Redesigning an antibody Fv against a DeoR-type HTH protein

The target was an HTH deoR-type domain-containing protein from Eubacteriales: MQGTAERRAEIMKKLCRRRKDTIGNLAHELGVSERTVRRDLEALSLSEPIYTQSGRYGGGVYVDEGYSLSRMYMTEEELNVLHKLADFADKQDPCTLSEEEKKQLRAMIAVYTKPKINRKGV

The starting Fv, with its heavy chain (HC) and light chain (LC) each numbered sequentially, was: VH: QVQLQQSGAELVRPGTSVKVSCKASGYDFTNSSMEWIKQRPGQGLEWIGVIIAARGFTNYNEKFRVKATLTADKSSSTAYMQLSSLTSDDSAVYFCARINDDYWGQGTLVTVSA VL: DIVMTQAAPSVPVTPGESVSISCRSSKSLLDSDGGASLFWFLQRPGQSPQVLIYRTSNRASGVPDRFSGSGSGTAFTLRISRVEAEDVGVYYCMQRPEIRLTFGSGTRLEIK

Predicted structure:
Amino acid sequence: MQGTAERRAEIMKKLCRRRKDTIGNLAHELGVSERTVRRDLEALSLSEPIYTQSGRYGGGVYVDEGYSLSRMYMTEEELNVLHKLADFADKQDPCTLSEEEKKQLRAMIAVYTKPKINRKGV
Amino acid sequence: QVQLQQSGAELVRPGTSVKVSCKASGYDFTNSSMEWIKQRPGQGLEWIGVIIAARGFTNYNEKFRVKATLTADKSSSTAYMQLSSLTSDDSAVYFCARINDDYWGQGTLVTVSA
Amino acid sequence: DIVMTQAAPSVPVTPGESVSISCRSSKSLLDSDGGASLFWFLQRPGQSPQVLIYRTSNRASGVPDRFSGSGSGTAFTLRISRVEAEDVGVYYCMQRPEIRLTFGSGTRLEIK
């Protein structure tokens, strides 16, 4: 019998590989009820960037684009420093970084920023 | 049956803010998503973002991340969208919707006029 | 973000004829179950949009069988047979496999 922690880790592994799944497919593959999967997803959503949408014409469970279980993400303090440096490079004249290098710097920041479970405005 | 009733038209000045409401009934508002869509006159549809009321989760189209703030009041089953620092580009009809169920609000016209 | 392209901004049609509207995505819309989460909407003049087709080929409730959808991971078609006057409006495709929705630019169906 798979433990709750093991089952939830498997859900995250499946979602990160697939980027989207359905509650029905997850329940089938894990050998549990859909109610159990919903409870698991509720618990995971407290700390993981997963999202559910429902409806008669569609829906699913998604993980934020680019999120990976194996990636080391930067701290907020590290990101603040990099954002300041990127902003400075954008305004520097002349700048030793090419426009493509500035673009790459911003892309690197995005890759190592952990997707947020944003509670803005509540 | 499911209904999404939006607040009335707004005529507002540039540089101000406006808050559009969407009162939902007939479904589990707290555990469901609500999406917001912009349509300028004669133009196509733009997705603004989504809110899931239970935990206040939001995700925004990056174009609207600074412009729009989505909130929800679970006790009144009402979703809100606030638009800040209004310009003429913000003049549009705004819809709240449950797209996957094909439930749409009637739209709220926002007109930004000097 | 996934870009949805509708190349034709309008399509004129004679009532009773058939028409096809095309949509392409910049990325595959296939889900884990092999289906594609592509929607078609109709917005009639002065109305909110309504779903016509979901998951590429399924008709939404109340949609007549003269509307049909087809396609594969990046290329999709809405076909309307025996076009009627009430079919006038703008048709949008939309992707759903990601949380951030994107719409095509729309194709206006016009009666000649």
């Amino acid at each position: 019998m798979q433990g709750t922690a093991e089952r939830r880790a498997e859900i995250m592994k499946k979602l990160c590989r697939r980027r989207k799944d359905t509650i029905g497919n997850l329940a089938h593959e894990l050998g549990v009820s859909e109610r159990t999967v919903r409870r698991d997803l509720e618990a995971l959503s407290l700390s993981e960037p997963i999202y559910t949408q429902s409806g008669r014409y569609g829906g699913g469970v998604y993980v934020d684009e680019g999120y990976s279980l194996s990636r080391m993400y930067m701290t907020e303090e590290e990101l603040n420093v990099l954002h300041k440096l990127a902003d400075f490079a954008d305004k520097q004249d002349p700048c030793t970084l090419s426009e493509e290098e500035k673009k790459q710097l911003r892309a690197m920041i995005a890759v190592y920023t952990k997707p947020k479970i944003n509670r803005k405005g509540v | 049956q499911v209904q999404l009733q939006q607040s009335g038209a707004e005529l507002v000045r540039p540089g101000t803010s406006v808050k559009v409401s969407c009162k939902a009934s007939g479904y589990d508002f707290t555990n469901s998503s609500m999406e917001w869509i912009k349509q300028r006159p004669g133009q196509g549809l733009e997705w603004i973002g989504v809110i899931i009321a239970a935990r206040g989760f939001t995700n925004y189209n990056e174009k609207f991340r600074v412009k729009a703030t989505l909130t929800a009041d679970k006790s009144s089953s009402t979703a809100y969208m606030q638009l800040s620092s209004l310009t003429s580009d913000d003049s549009a009809v705004y819809f709240c919707a449950r797209i996957n169920d094909d439930y749409w609000g009637q739209g709220t016209l926002v007109t930004v006029s000097a | 973000d996934i870009v949805m392209t509708q190349a034709a901004p309008s399509v004129p049609v004679t009532p009773g004829e058939s028409v096809s509207i095309s949509c392409r995505s910049s990325k595959s819309l296939l889900d884990s179950d092999g289906g594609a989460s592509l929607f078609w909407f109709l917005q009639r003049p002065g109305q909110s949009p309504q779903v016509l087709i979901y998951r590429t080929s399924n008709r939404a409730s109340g949609v007549p069988d003269r509307f049909s959808g087809s396609g594969s991971g990046t290329a999709f078609t809405l076909r309307i047979s025996r076009v009627e006057a009430e079919d006038v409006g703008v048709y949008y495709c939309m992707q759903r496999p990601e949380i951030r929705l994107t719409f095509g630019s729309g194709t206006r169906l016009e009666i000649k």

None of these binders was made or tested, so every structure and outcome below is a computed prediction.

1. The first variant combined HC E35K, HC Y103F and LC I99T. In the starting design, HC Glu35 grazed target Gln53, HC Tyr103 lay against target Arg56, and LC Ile99 rested on target Tyr51. The variant was predicted to bind more weakly, and the starting design remained the incumbent. No reliable bound pose emerged, so there were no new contacts to inspect. The charge reversal, the missing hydroxyl and the loss of hydrophobic surface could each have contributed.

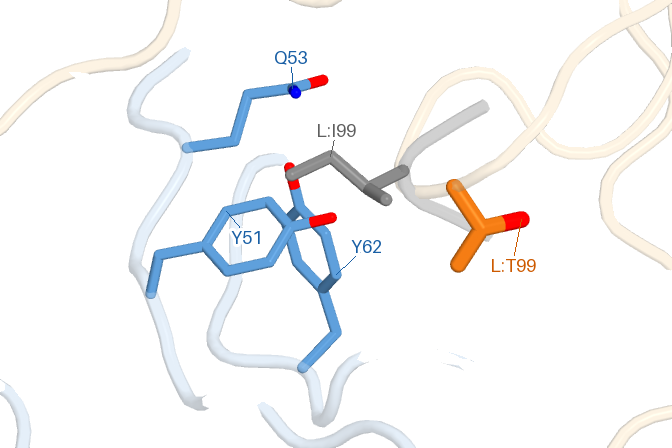
LC I99T near target Tyr51, Gln53 and Tyr62, with the old side chain in gray, the new one in orange and target residues in blue. The close-ups each come from a single predicted structure, whose polar contacts are dashed; the text counts only contacts that most of the models share.

2. HC V50Y replaced a valine that brushed target Gln53, while HC R98T replaced a CDR-H3 arginine that hydrogen-bonded to both the backbone and side chain of target Ser54. The modelled interface deteriorated, and the pair was dropped. The Fv could not be placed with confidence. Threonine was probably too short to reproduce the arginine's bonds, though crowding by the tyrosine was also possible.

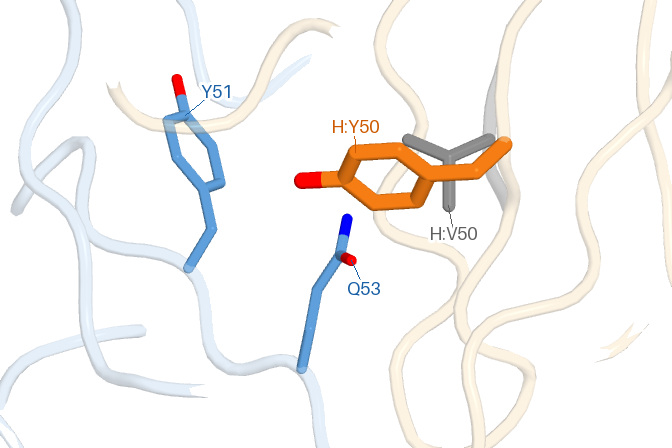
HC V50Y beside target Tyr51 and Gln53, with the variant overlaid on the earlier pose.

3. Next came LC Y54V and LC R96E. The framework tyrosine packed against target Tyr57, and the CDR-L3 arginine formed a hydrogen bond with target Gln53. Together the substitutions were predicted to be very harmful, and the incumbent stood. With no trustworthy pose, the cause remained uncertain. Valine offered much less surface to the target's aromatic ring, and glutamate could not donate hydrogen bonds as arginine had.

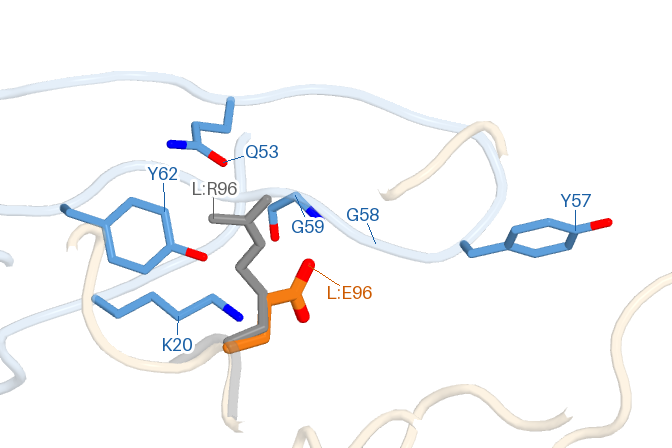
LC R96E superimposed on the earlier pose, among target Lys20, Gln53, Tyr57, Gly58, Gly59 and Tyr62.

4. LC A60H was tried alone, at a CDR-L2 alanine that touched target Tyr57. This variant was predicted to bind much more weakly and was discarded. It yielded no dependable complex, but here the loss belonged to a single substitution. Target Tyr57 was already surrounded by binder residues, including LC Phe39, LC Tyr54 and HC Asp102, so there may have been no room for a histidine ring.

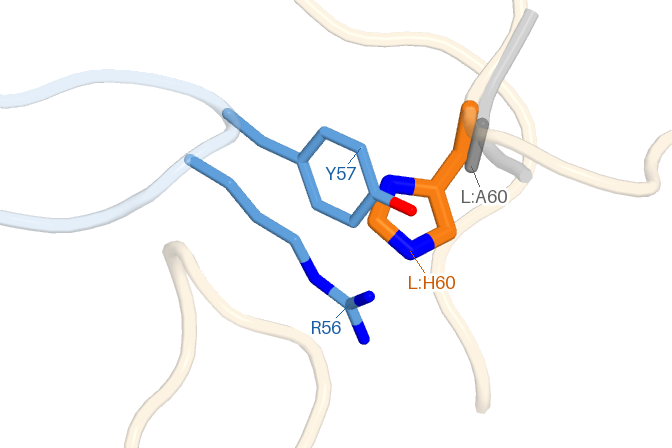
LC A60H next to target Arg56 and Tyr57, shown on the earlier pose.

5. LC Y54Q changed the tyrosine lying against target Tyr57, and LC E98G changed a CDR-L3 glutamate in marginal contact with target Tyr62. The modelled interface deteriorated sharply, so neither was kept. The binding geometry was unresolved. Both variants that removed the ring of LC Tyr54 had fared badly, suggesting that aromatic packing mattered there. Each carried another substitution, however, and here glycine might have loosened CDR-L3.

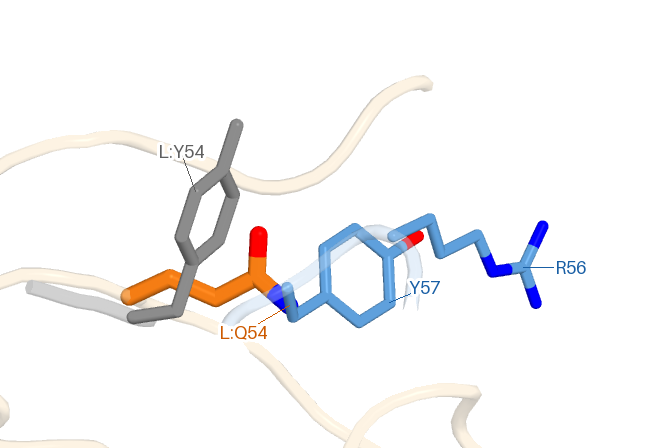
LC Y54Q with target Arg56 and Tyr57, overlaid on the earlier pose.

6. This variant introduced LC D31Y and LC P97Y. The CDR-L1 aspartate formed a salt bridge with target Lys20, which the CDR-L3 proline only skimmed. The result was predicted to bind more tightly and became the incumbent. The Fv shifted, with LC Tyr31 settling against target Thr22 and Asn25, while LC Tyr97 found no stable partner on the target. New hydrogen bonds joined the LC Ser32 backbone to target Asn25 and HC Asn100 to the backbone of target Gly58. HC Phe57 reached target Asp64, and LC Ile99 left target Tyr51. A broad ring at LC position 31 plausibly suited this surface better than a charge, although LC Tyr97 might have helped by reshaping its loop.

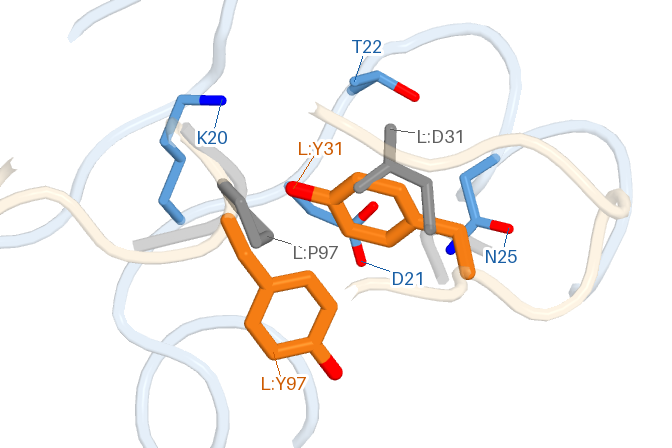
LC D31Y and LC P97Y near target Lys20, Asp21, Thr22 and Asn25, with the old binder overlaid on the new pose.

7. HC F57Y, LC A60V and LC I99V arrived together. In the incumbent, HC Phe57 of CDR-H2 contacted target Tyr51 and Asp64, LC Ala60 met target Tyr57, and LC Ile99 leaned on target Tyr62. The modelled interface improved, and all three were carried forward. HC Tyr57 kept target Tyr51 but not Asp64, LC Val60 stayed on target Tyr57, and LC Val99 touched target Arg19 as well as Tyr62. Target Tyr57 lost its contacts with LC Val51 and the LC Ser61 backbone. These modest changes in shape may have refined the fit, but the contacts did not clearly explain the gain.

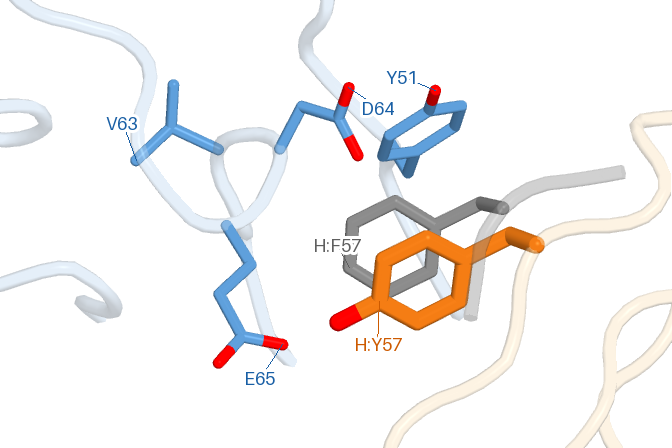
HC F57Y with target Tyr51, Val63, Asp64 and Glu65.

8. LC V60W exchanged the valine beside target Tyr57 for tryptophan. The substitution was predicted to be severely harmful, and valine stayed. No convincing bound arrangement was found. Together with the histidine result, this pointed to a size limit: alanine and valine were accommodated, whereas both larger rings probably crowded the target tyrosine or the binder residues around it.

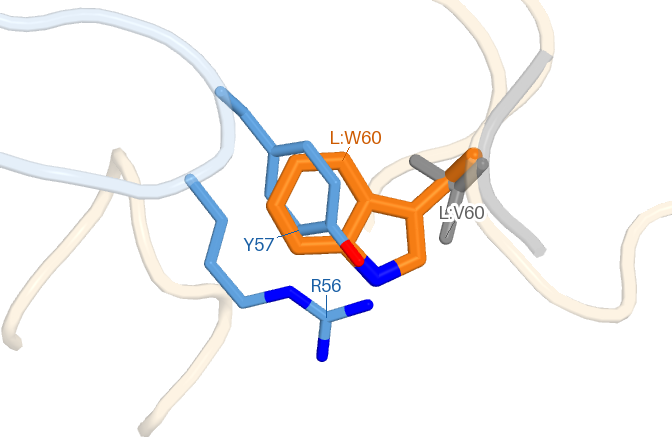
LC V60W placed on the earlier pose, beside target Arg56 and Tyr57.

9. LC R96N was another single substitution. The arginine now hydrogen-bonded to target Tyr62 and, through its backbone, to target Lys20, whose positive charge lay near its own. Predicted to bind more tightly, the variant took over as incumbent. LC Asn96 kept the backbone bond and added a side-chain hydrogen bond to target Lys20. The LC Glu98 backbone also engaged that lysine, while LC Val99 lost target Arg19. The likely benefit was that a short, neutral acceptor had replaced a source of repulsion.

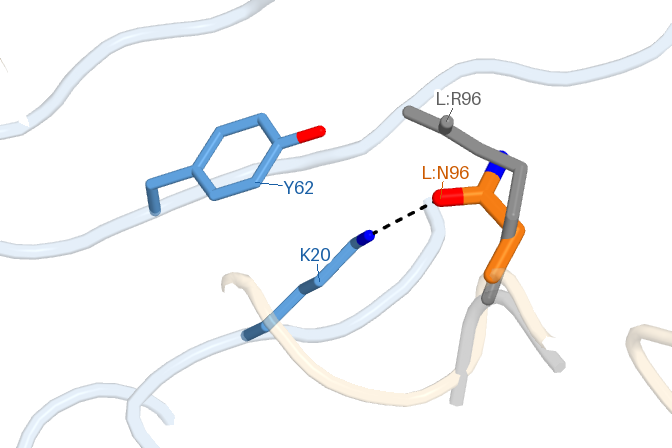
LC R96N with target Lys20 and Tyr62.

10. HC D101W was combined with LC N96Q and LC E98V. The CDR-H3 aspartate packed against target Gly55 and held target Arg56 through hydrogen bonds and a salt bridge, and both LC residues hydrogen-bonded to target Lys20. The modelled interface deteriorated greatly, leaving the incumbent in place. The pose was too uncertain to read. Trading an acid for a bulky ring beside target Arg56 was a plausible cause, but could not be separated from the CDR-L3 changes.

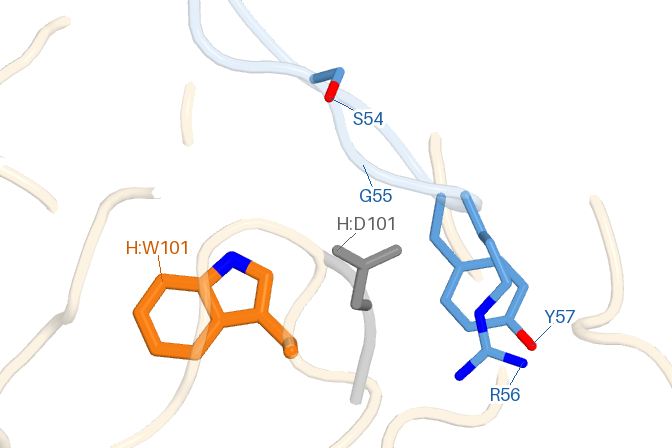
HC D101W on the earlier pose, alongside target Ser54, Gly55, Arg56 and Tyr57.

11. LC Y31D and LC V60A restored two starting residues, replacing the tyrosine on target Thr22 and Asn25 and the valine on target Tyr57. The variant was predicted to bind far more weakly and was set aside. The pose moved, and LC Asp31 made no lasting target contact, failing to recover its old salt bridge. LC Ser32 lost target Glu29, and HC Asp101 lost its salt bridge to target Arg56. LC Ala60 still touched target Tyr57, which regained LC Val51 and LC Ser61. The pattern suggested that losing the tyrosine cost more, though neither reversal was tried alone.

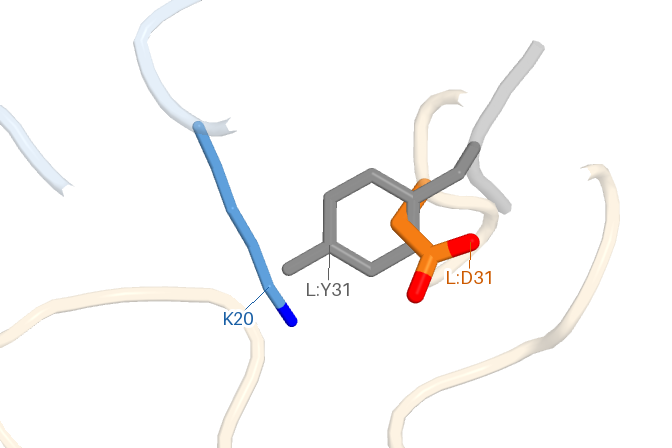
LC Y31D and target Lys20, with the old binder superimposed on the new pose.

12. HC I52N and HC N100Y followed. The CDR-H2 isoleucine lay against target Tyr51 and Gln53. The CDR-H3 asparagine touched target Gly58 and paired its backbone with that of target Arg56 and Tyr57. The combination was predicted to be helpful and became the incumbent. HC Tyr100 preserved the backbone pairing and spread across target Gln53, Gly58 and Gly59, while HC Asn52 retained only target Tyr51. HC Arg55 exchanged target Tyr51 for a hydrogen bond to the backbone of target Ser45, and HC Tyr57 gained target Pro49 and Ile50. Target Lys20 lost its bonds to the LC Asn96 side chain and LC Glu98 backbone. Glycines leave the main chain accessible to a flat ring, which may have explained the gain, although HC Asn52 could have contributed.

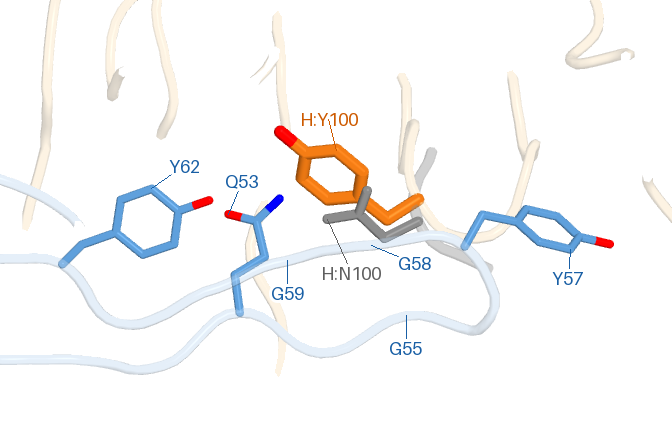
HC N100Y among target Gln53, Gly55, Tyr57, Gly58, Gly59 and Tyr62.

13. HC S32H and LC S37Q altered serines in CDR-H1 and CDR-L1, neither of which consistently touched the target. They were predicted to be harmless but of no clear benefit, so the incumbent was retained. HC His32 just reached target Ser54, and LC Gln37 remained unengaged. Both positions were probably too peripheral for these changes to matter.

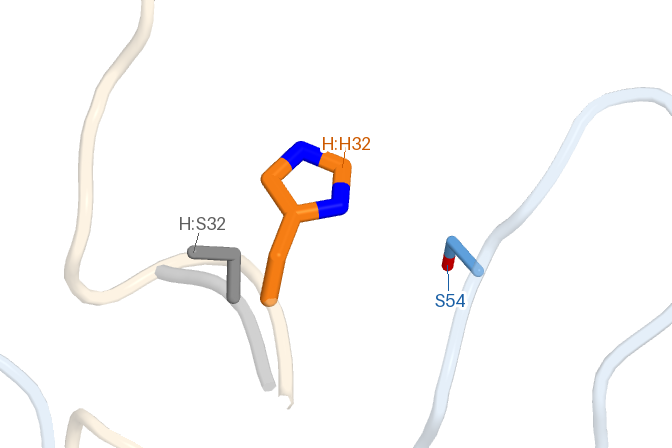
HC S32H near target Ser54.

14. HC Y100S replaced the ring covering target Gln53, Gly58 and Gly59, and LC T56A replaced a CDR-L2 threonine with no persistent target contact. The variant was predicted to bind more weakly and was not adopted. HC Ser100 kept the backbone pairing and both touched and hydrogen-bonded to target Gly58, but no longer covered target Gln53 or Gly59. HC Tyr103 gained packing against target Arg56, and LC Asn96 and LC Glu98 recovered their bonds to target Lys20. The extra hydrogen bonds apparently did not make up for the ring's surface, though an indirect effect of LC T56A remained possible.

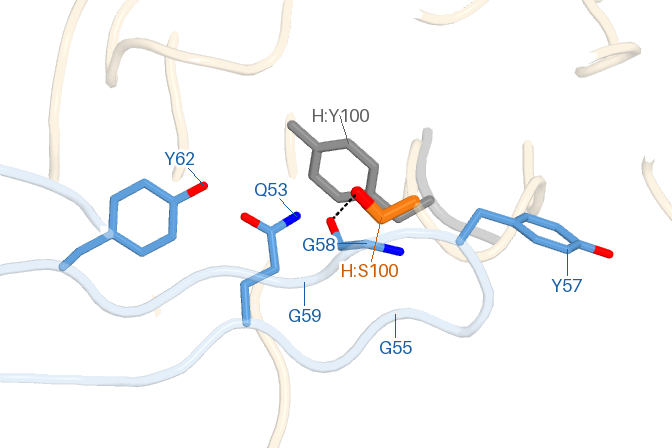
HC Y100S among target Gln53, Gly55, Tyr57, Gly58, Gly59 and Tyr62.

15. HC N31K and HC S33N both fell in CDR-H1. The asparagine had no regular partner on the target, whereas the serine touched and hydrogen-bonded to target Gln53. The modelled interface held about level, and the incumbent stayed. HC Lys31 found no steady contact. HC Asn33 maintained the serine's interactions, added a backbone hydrogen bond to target Gln53 and reached target Tyr51. Why the added contacts brought no benefit was unclear, though burying a larger polar group may have offset them.

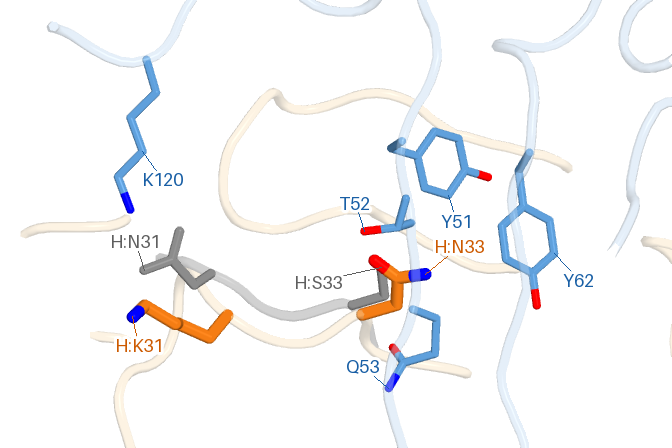
HC S33N and HC N31K with target Tyr51, Thr52, Gln53, Tyr62 and Lys120.

The best design overall was variant 12: VH: QVQLQQSGAELVRPGTSVKVSCKASGYDFTNSSMEWIKQRPGQGLEWIGVINAARGYTNYNEKFRVKATLTADKSSSTAYMQLSSLTSDDSAVYFCARIYDDYWGQGTLVTVSA VL: DIVMTQAAPSVPVTPGESVSISCRSSKSLLYSDGGASLFWFLQRPGQSPQVLIYRTSNRVSGVPDRFSGSGSGTAFTLRISRVEAEDVGVYYCMQNYEVRLTFGSGTRLEIK

It carried HC I52N, F57Y and N100Y, together with LC D31Y, A60V, R96N, P97Y and I99V. It was predicted to bind much more tightly than the starting design, with moderate confidence in the modelled interface.

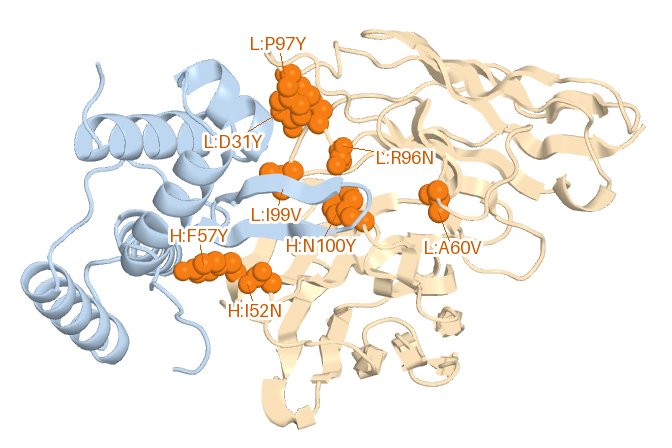
The final complex, with the target in pale blue, the binder in pale orange and side chains that differ from the start as orange spheres.

On this target, the predictions favored a close fit around the stretch from Gln53 to Gly59. CDR-H3 supplied backbone pairing, an aromatic ring at HC 100 over target Gly58 and Gly59, and an acid at HC 101 facing target Arg56. Polar side chains at HC 33 and HC 35 bonded to target Gln53. Target Tyr57 sat against aromatic residues at LC 39 and LC 54 and a small aliphatic one at LC 60.

Around that core, the preferred designs placed tyrosine at LC 31 against target Thr22 and Asn25, with LC Ser32 and Asp33 hydrogen-bonding along the same helix. They put a short, neutral polar residue at LC 96 by target Lys20, and a compact hydrophobic one at LC 99 on target Tyr62. A ring at HC 57 covered target Pro49 to Tyr51, while HC Thr58, Asn59, Tyr60 and Arg65 made polar contacts with target Val63 to Glu65, although those four were never varied.

The clearest things to avoid, each isolated by a single substitution, were bulky rings at LC 60 and a positively charged arginine at LC 96 near target Lys20. Combined substitutions also argued, less firmly, against giving up LC Tyr31, LC Tyr54, HC Tyr100 or HC Asp101. Extra hydrogen bonds alone did not reliably improve predicted binding.